# Minibinder design against a Synergistales acyl-CoA thioesterase

The target is an acyl-CoA thioesterase from Synergistales.

Target sequence: MSSEIPFTLRVRYGDTDQMGVVYYANYLYWFEVGRTEFCRAFGKSYADWEAEGVFLPVVESHCRYRHPARYEDQITVYTKIGEMKSSSVVFECRIEREPDRKPIASGWTRHAFVDRKGKILRGDNPLRRWIETLGE

Starting binder sequence: MDEEVERLIREILEKFKGTKVEPEARELERRIREVMRNRDKLPGIVTIEWFLGGERIRLRVRPRLQ

Computed backbone of the complex, before any changes:
């Protein structure tokens, strides 16, 4: 449905343990970066949606680890829109090492559409409409 | 610590004890414990999967209630 948006970064010392292996929790952080960069690629930020009254807390995540990333690896996070329901949307992510494109990890995050008070937004909202326009 | 997580760790270590992949099983134990130590940084409910010795290992982690 939506375009897959890449974001490339180099693994830093602070991302890794004493053995130079990336902390597993750090991959979820990279999924977050991927979501942020996805929105920016289409001219939006989370702050833009929040100003319009729509918030996207993560309610569930899934991460499958294939191979560890290590200090100084160059990795690319690919992010796209997945399943959308009346009150939620999924971002799908995958991470590859450059230049050999070795699969590192993959997964998804599910987000609820909520208002400023944290109440679930069912049905139409500005962010949902925006996502629907990306369906090219 | 979470009883389900400790059970999972025991099952992993027992299943692969004495096998060629035992070192990898002990590394996975360390990584599971790392995830649990950092569960406050996890977004929502997180399902994490690994493959070890041809087995799928899955951990579901809920955010800590303060």
């Amino acid at each position: 449905m939506s375009s897959e948006i890449p974001f490339t970064l180099r693994v830093r010392y602070g991302d890794t343990d004493q053995m130079g292996v990336v902390y597993y929790a750090n991959y979820l952080y990279w999924f977050e970066v991927g979501r942020t960069e996805f929105c920016r690629a289409f001219g939006k930020s989370y702050a833009d949606w929040e100003a319009e009254g729509v918030f996207l807390p993560v309610v569930e995540s899934h991460c499958r680890y294939r191979h560890p990333a290590r200090y100084e690896d160059q990795i690319t996070v690919y992010t796209k829109i997945g399943e959308m329901k009346s009150s939620s949307v999924v971002f799908e992510c995958r991470i590859e090492r450059e230049p050999d494109r070795k699969p590192i990890a993959s997964g998804w995050t599910r987000h609820a559409f909520v208002d400023r008070k944290g109440k679930i937004l069912r049905g139409d909202n500005p962010l949902r409409r925006w996502i629907e326009t990306l369906g090219e | 610590m979470d009883e389900e997580v400790e059970r999972l760790i025991r099952e992993i270590l027992e299943k692969f004890k004495g096998t060629k992949v035992e070192p990898e099983a002990r590394e996975l134990e360390r990584r599971i414990r790392e995830v649990m130590r950092n569960r406050d940084k996890l977004p929502g409910i997180v399902t994490i999967e690994w493959f070890l010795g041809g087995e799928r290992i899955r951990l579901r982690v809920r955010p800590r209630l303060q």

Every structure and every effect on binding described here is a computational prediction, not a measurement.

## The binder's loops and first strand

The first candidate carries P63E, and its predicted association with the target is on par with that of the starting design, which serves as the parent sequence. Binder P63 lies in a loop near the C-terminus and has no lasting contact with the target. The glutamate cannot be placed with confidence, so there is no structural evidence that its charge finds a partner. The parent sequence stays as it is.

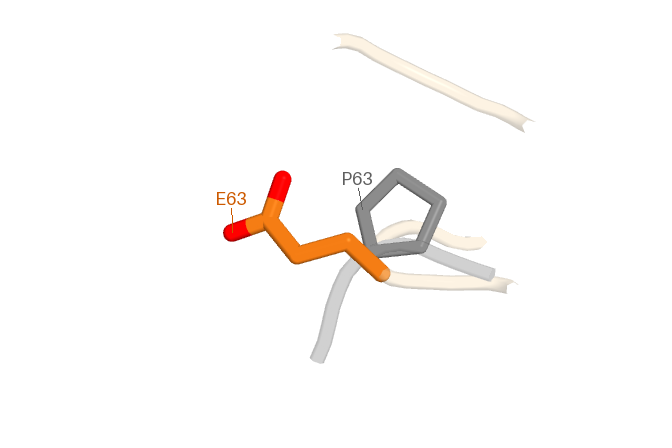
The P63E swap, with the old side chain in gray and the new one in orange; target residues, blue in these close-ups, are too distant to appear here. Throughout, dashed lines are the polar contacts of just the one model drawn; the text counts only contacts that most of the models share.

Calculations indicate that F51K is neutral toward complex formation. Binder F51, on strand 1, rests against target R64, whereas the lysine only grazes target R64 and Y65. Elsewhere, binder E49 loses its salt bridge to target R64, and binder L42 comes to rest on target A25. A positive charge is an unpromising neighbor for an arginine, but any cost seems small or offset by the new packing. F51 stays.

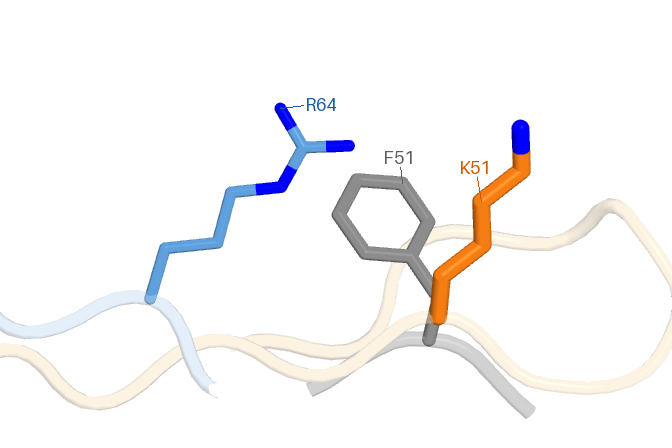
The F51K swap beside target R64.

In the V46Y variant, the modelled interaction with the target is preserved. Binder V46, also on strand 1, packs against target L28 and S61, and its branched side chain is well suited to a β-strand. The position of the much larger tyrosine is uncertain, so the contacts cannot say how it is accommodated. The swap is not kept.

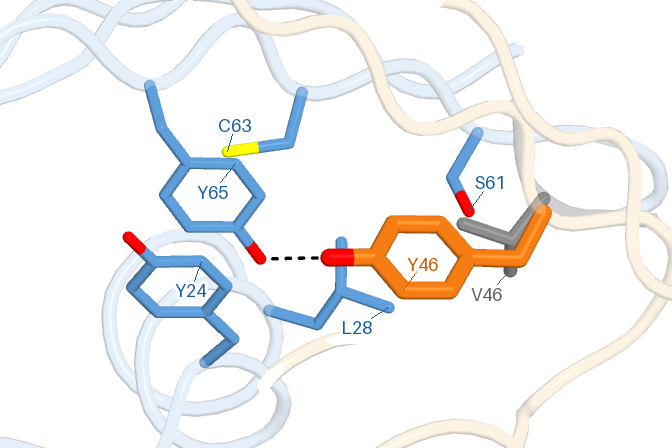
The V46Y swap with target Y24, L28, S61, C63 and Y65.

The binder bearing I45M is expected to engage the target about as tightly as the parent sequence does. Binder I45 forms backbone hydrogen bonds with target V59 and S61, part of the pairing between strand 1 and a strand of the target. Such bonds do not require a particular side chain, which may explain the tolerance, although the model gives no reliable placement for the methionine. I45 remains.

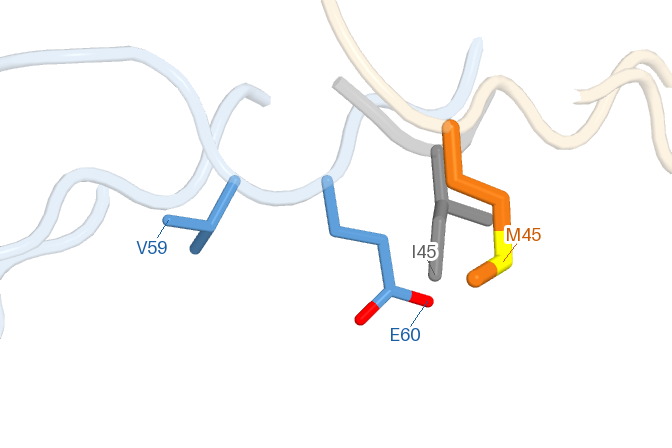
The I45M swap near target V59 and E60.

Swapping in I48A is predicted to leave an equally good binder. Binder I48, midway along strand 1, lies against target Y65, and alanine still touches that ring. Since most of the side chain can go without an evident penalty, the isoleucine's extra carbons probably contribute little here. The parent sequence is unchanged.

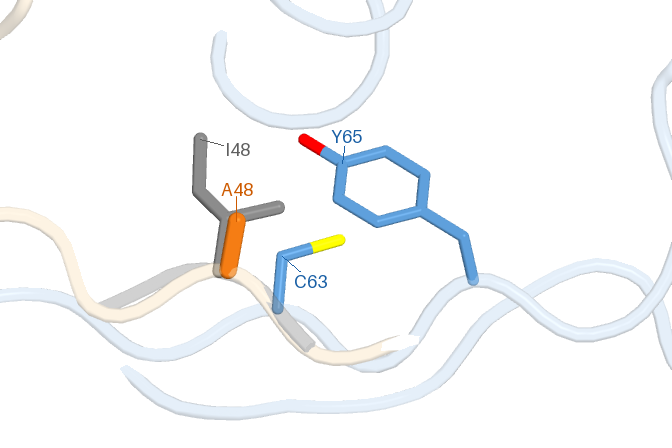
The I48A swap with target C63 and Y65.

With I48F, computed binding comes out stronger than for the parent sequence. The phenylalanine packs against target Y65, just as isoleucine and alanine do, while binder E34 gives up a hydrogen bond to the backbone of target Y24. No new partner accounts for the gain. A plausible reading is that a broad aromatic face fits the tyrosine better than either aliphatic side chain can. I48F joins the parent sequence.

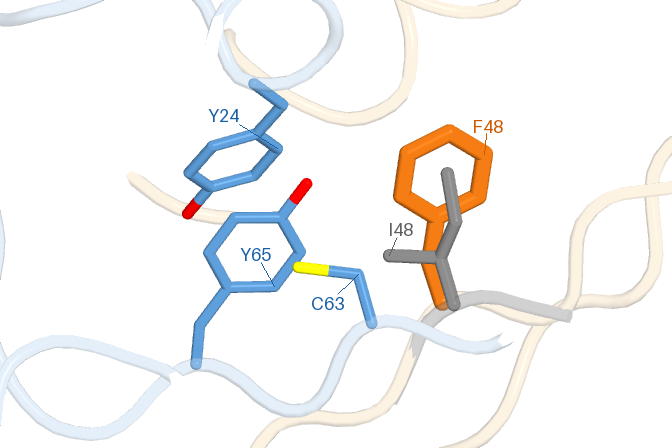
The I48F swap with target Y24, C63 and Y65.

For the candidate carrying P43F, predicted association is level with the parent sequence. Binder P43, in the loop leading into strand 1, nestles against target L28 and V58. Phenylalanine is larger, yet it only brushes target V58 and S61, while binder I45 picks up a backbone hydrogen bond to target V59 that is not steady in the current parent. The lost packing and the added bond may roughly cancel. Proline is retained.

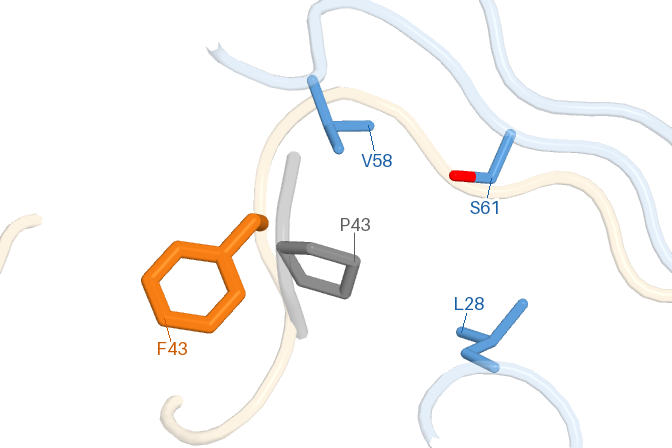
The P43F swap with target L28, V58 and S61.

According to the calculations, F51M neither favors nor disfavors complex formation. Methionine trades the ring's packing on target R64 for glancing contact with target R64 and Y65, and binder E34 ends up near the like charge of target D17. Both a charged and a nonpolar replacement loosen the contact at binder position 51 without a clear cost, which suggests that this packing is a minor contribution. The swap is dropped.

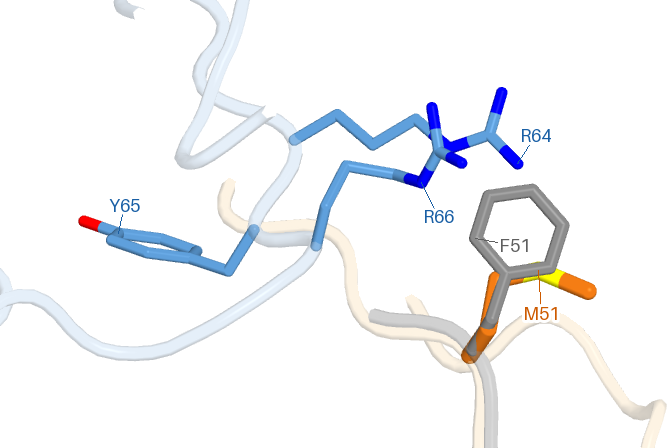
The F51M swap with target R64, Y65 and R66.

## The binder's helices

In the R31Q variant, the predicted interaction with the target is strengthened. Binder R31, on helix 2, forms a salt bridge with target D17 and lies against target V21 and Y24. Glutamine keeps hold of D17 through a hydrogen bond, adds hydrogen bonds to the backbone of target V22 and Y24, and packs against target Y23 and Y24. Its amide can both donate and accept hydrogen bonds, which probably suits this stretch of backbone better than arginine's longer, donor-only side chain.

The surroundings adjust as well. Binder E27 gains packing on target V21, and binder I45 bonds to the backbone of target V59, while target Y24 loses its packing with binder V35 and a hydrogen bond with binder W50. R31Q is carried forward alongside I48F.

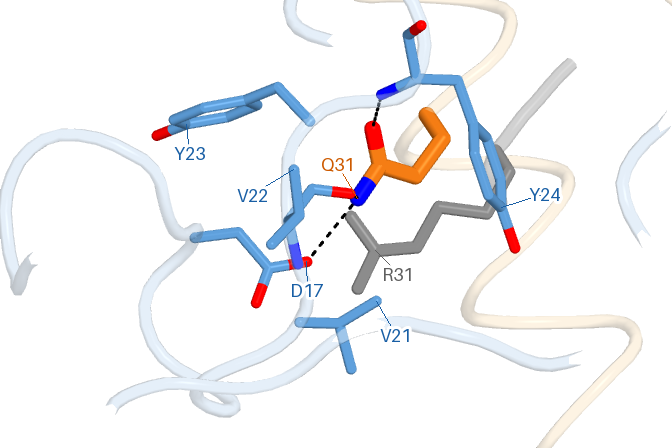
The R31Q swap with target D17, V21, V22, Y23 and Y24.

The candidate bearing E11R engages the target, in the model, as tightly as the parent sequence does. Binder position 11 is on helix 1, and neither glutamate nor arginine makes a persistent contact with the target. Reversing a charge away from the interface appears to matter little, and E11 stays.

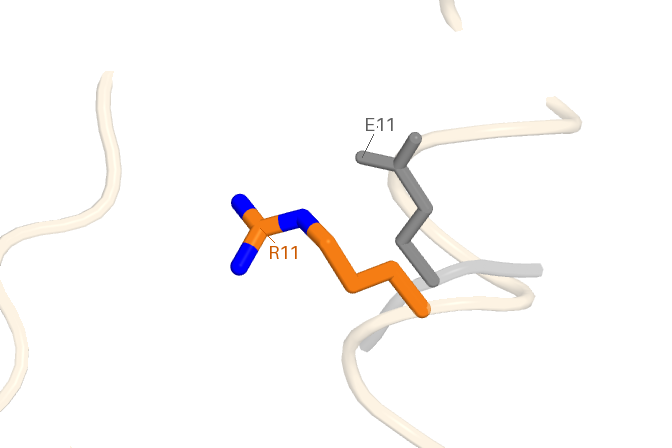
The E11R swap, with no target residue near enough to be drawn.

## Around the target's acidic residues

Swapping in R60I is expected to give a binder no stronger or weaker than the parent sequence. Binder R60, on strand 2, forms a salt bridge with target E60. Isoleucine makes no stable contact in its place, and the backbone bond between binder I45 and target V59 also lapses. Salt bridges open to water often contribute little, because both charges are well solvated when apart, and that may be the case here. The arginine is kept.

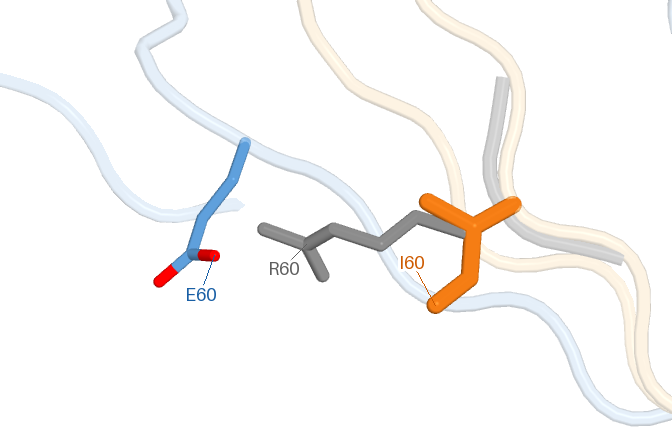
The R60I swap near target E60.

With E27D, predicted binding is about equal to that of the parent sequence. Binder E27, on helix 2, packs against target V21 but sits close to the negative charge of target D17. The shorter aspartate loses the packing and remains near D17. The V21 contact therefore seems dispensable, and since both residues are acidic, this candidate does not test whether removing the repulsion would help. E27 remains.

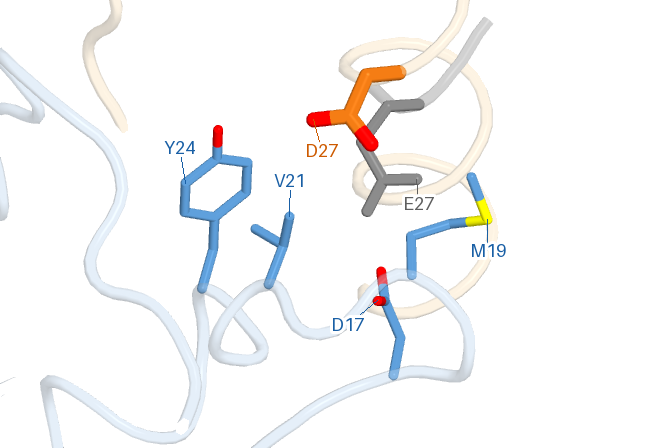
The E27D swap with target D17, M19, V21 and Y24.

For the binder carrying E34R, association with the target is computed to be favored over the parent sequence. At this helix 2 position, glutamate and arginine both pack against target Y23. Binder V35 now reaches Y23 too, while the backbone bond from binder I45 to target V59 drops out. Arginine's long chain and flat, positive tip can lie well against an aromatic ring, and the swap also removes an acid from the neighborhood of target D17. Either could contribute, though no salt bridge to D17 appears. E34R enters the parent sequence.

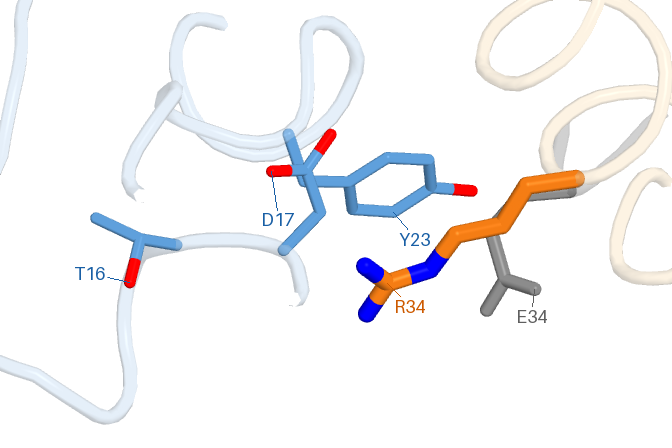
The E34R swap with target T16, D17 and Y23.

Calculations indicate that R34S, at the same position, disfavors complex formation. Where arginine lies against target Y23, serine hardly reaches it. Binder V35 loses its packing on Y23 as well, and a new contact between binder L28 and target Y24 evidently does not compensate. Taken with the glutamate result, this suggests that binder position 34 benefits from enough length to cover the tyrosine, with a positive tip preferred to a negative one. R34 is retained.

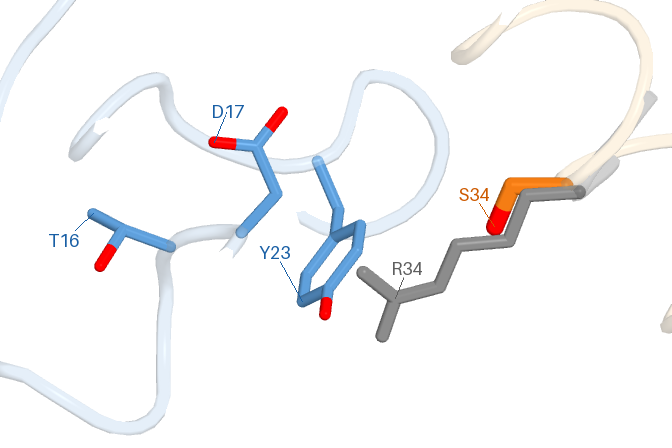
The R34S swap with target T16, D17 and Y23.

## Along the paired strands

In the I45V variant, the interaction is predicted to be maintained. On binder strand 1, valine makes the same backbone hydrogen bond to target S61 that isoleucine makes in the parent sequence. Together with the methionine candidate, this points to a position that works mainly through its main chain. The swap is not adopted.

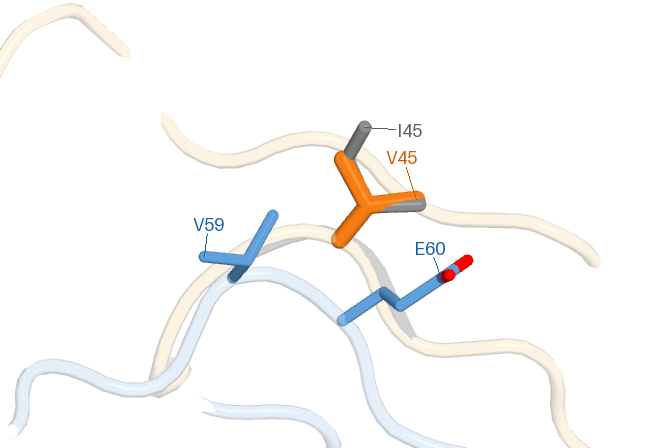
The I45V swap near target V59 and E60.

The binder bearing R58E is modelled to hold the target about as tightly as the parent sequence does. Binder R58, on strand 2, has no consistent contact with the target, and glutamate makes only marginal contact with target H62. That is apparently too little to matter, so R58 stays.

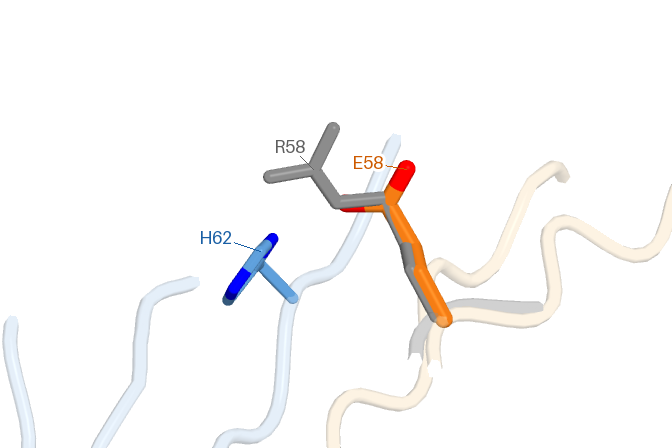
The R58E swap near target H62.

## Helix 2 at target Y23

Swapping in V35I is predicted to make a stronger binder. Binder V35 packs against target Y23, and isoleucine keeps that contact with one more carbon. Binder F48 also gains packing on target A25. The larger side chain may fill the space beside Y23 more completely and help seat the binder against the target, although the contacts do not separate the local effect from the change at F48. V35I is carried forward.

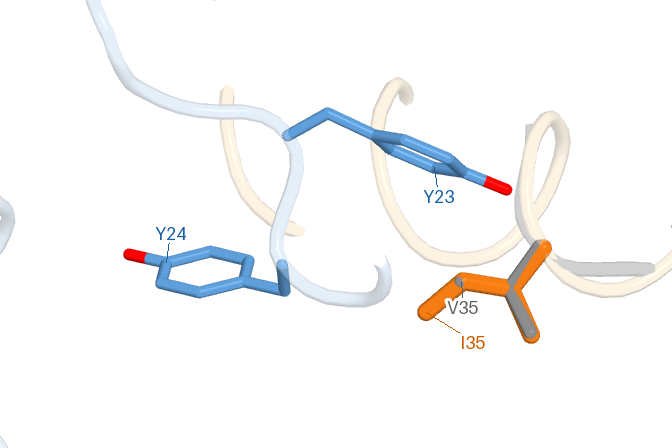
The V35I swap with target Y23 and Y24.

## The resulting complex

The best design overall combines R31Q, E34R, V35I and I48F. Its predicted binding is far better than that of the starting design, and its interface is modelled with confidence.

Final binder sequence: MDEEVERLIREILEKFKGTKVEPEARELERQIRRIMRNRDKLPGIVTFEWFLGGERIRLRVRPRLQ

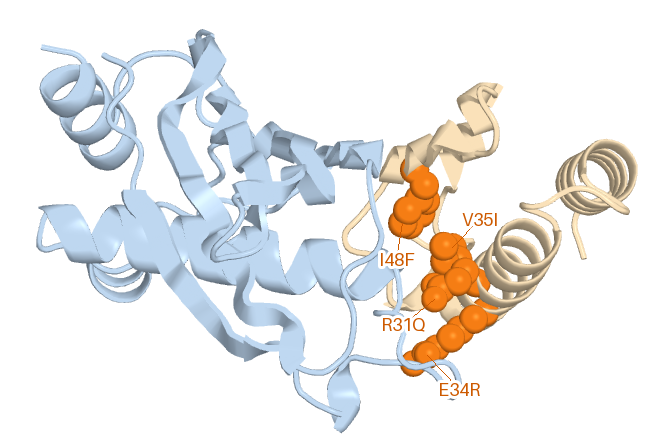
The whole final complex, with the target in pale blue, the binder in pale orange and the side chains that differ from the start as orange spheres.

## What the predictions favor at this target

The predicted interface rests on strand pairing and on helix 2. Binder I45, T47 and E49 pair through their backbones with target V59, S61, C63 and Y65, so this segment should stay compatible with a β-strand. Binder P43 and V46 cover target L28, and binder W50 lies against target Y24 and Y65. Binder E49 also engages target H62 and R64, although the side chains at 47, 49 and 50 are untested.

The predicted gains all lie around target Y23, Y24 and Y65. They favor an amide at binder position 31 to bond with target D17 and the backbone of V22 and Y24. Against target Y23, they favor a long, positive side chain at binder position 34 and a hydrophobic one slightly larger than valine at 35. At binder position 48, they favor an aromatic ring against target Y65 and A25.

The clearest thing to avoid is a short side chain such as serine at binder position 34, which is predicted to weaken binding. Extra bulk at 43 or 46 brings no computed benefit, and neither do the swaps tried at 11, 27, 45, 51, 58, 60 and 63. Salt bridges need not be protected for their own sake: the one to target E60 appears expendable, and the predictions prefer glutamine's hydrogen bonds to arginine's ion pair with target D17.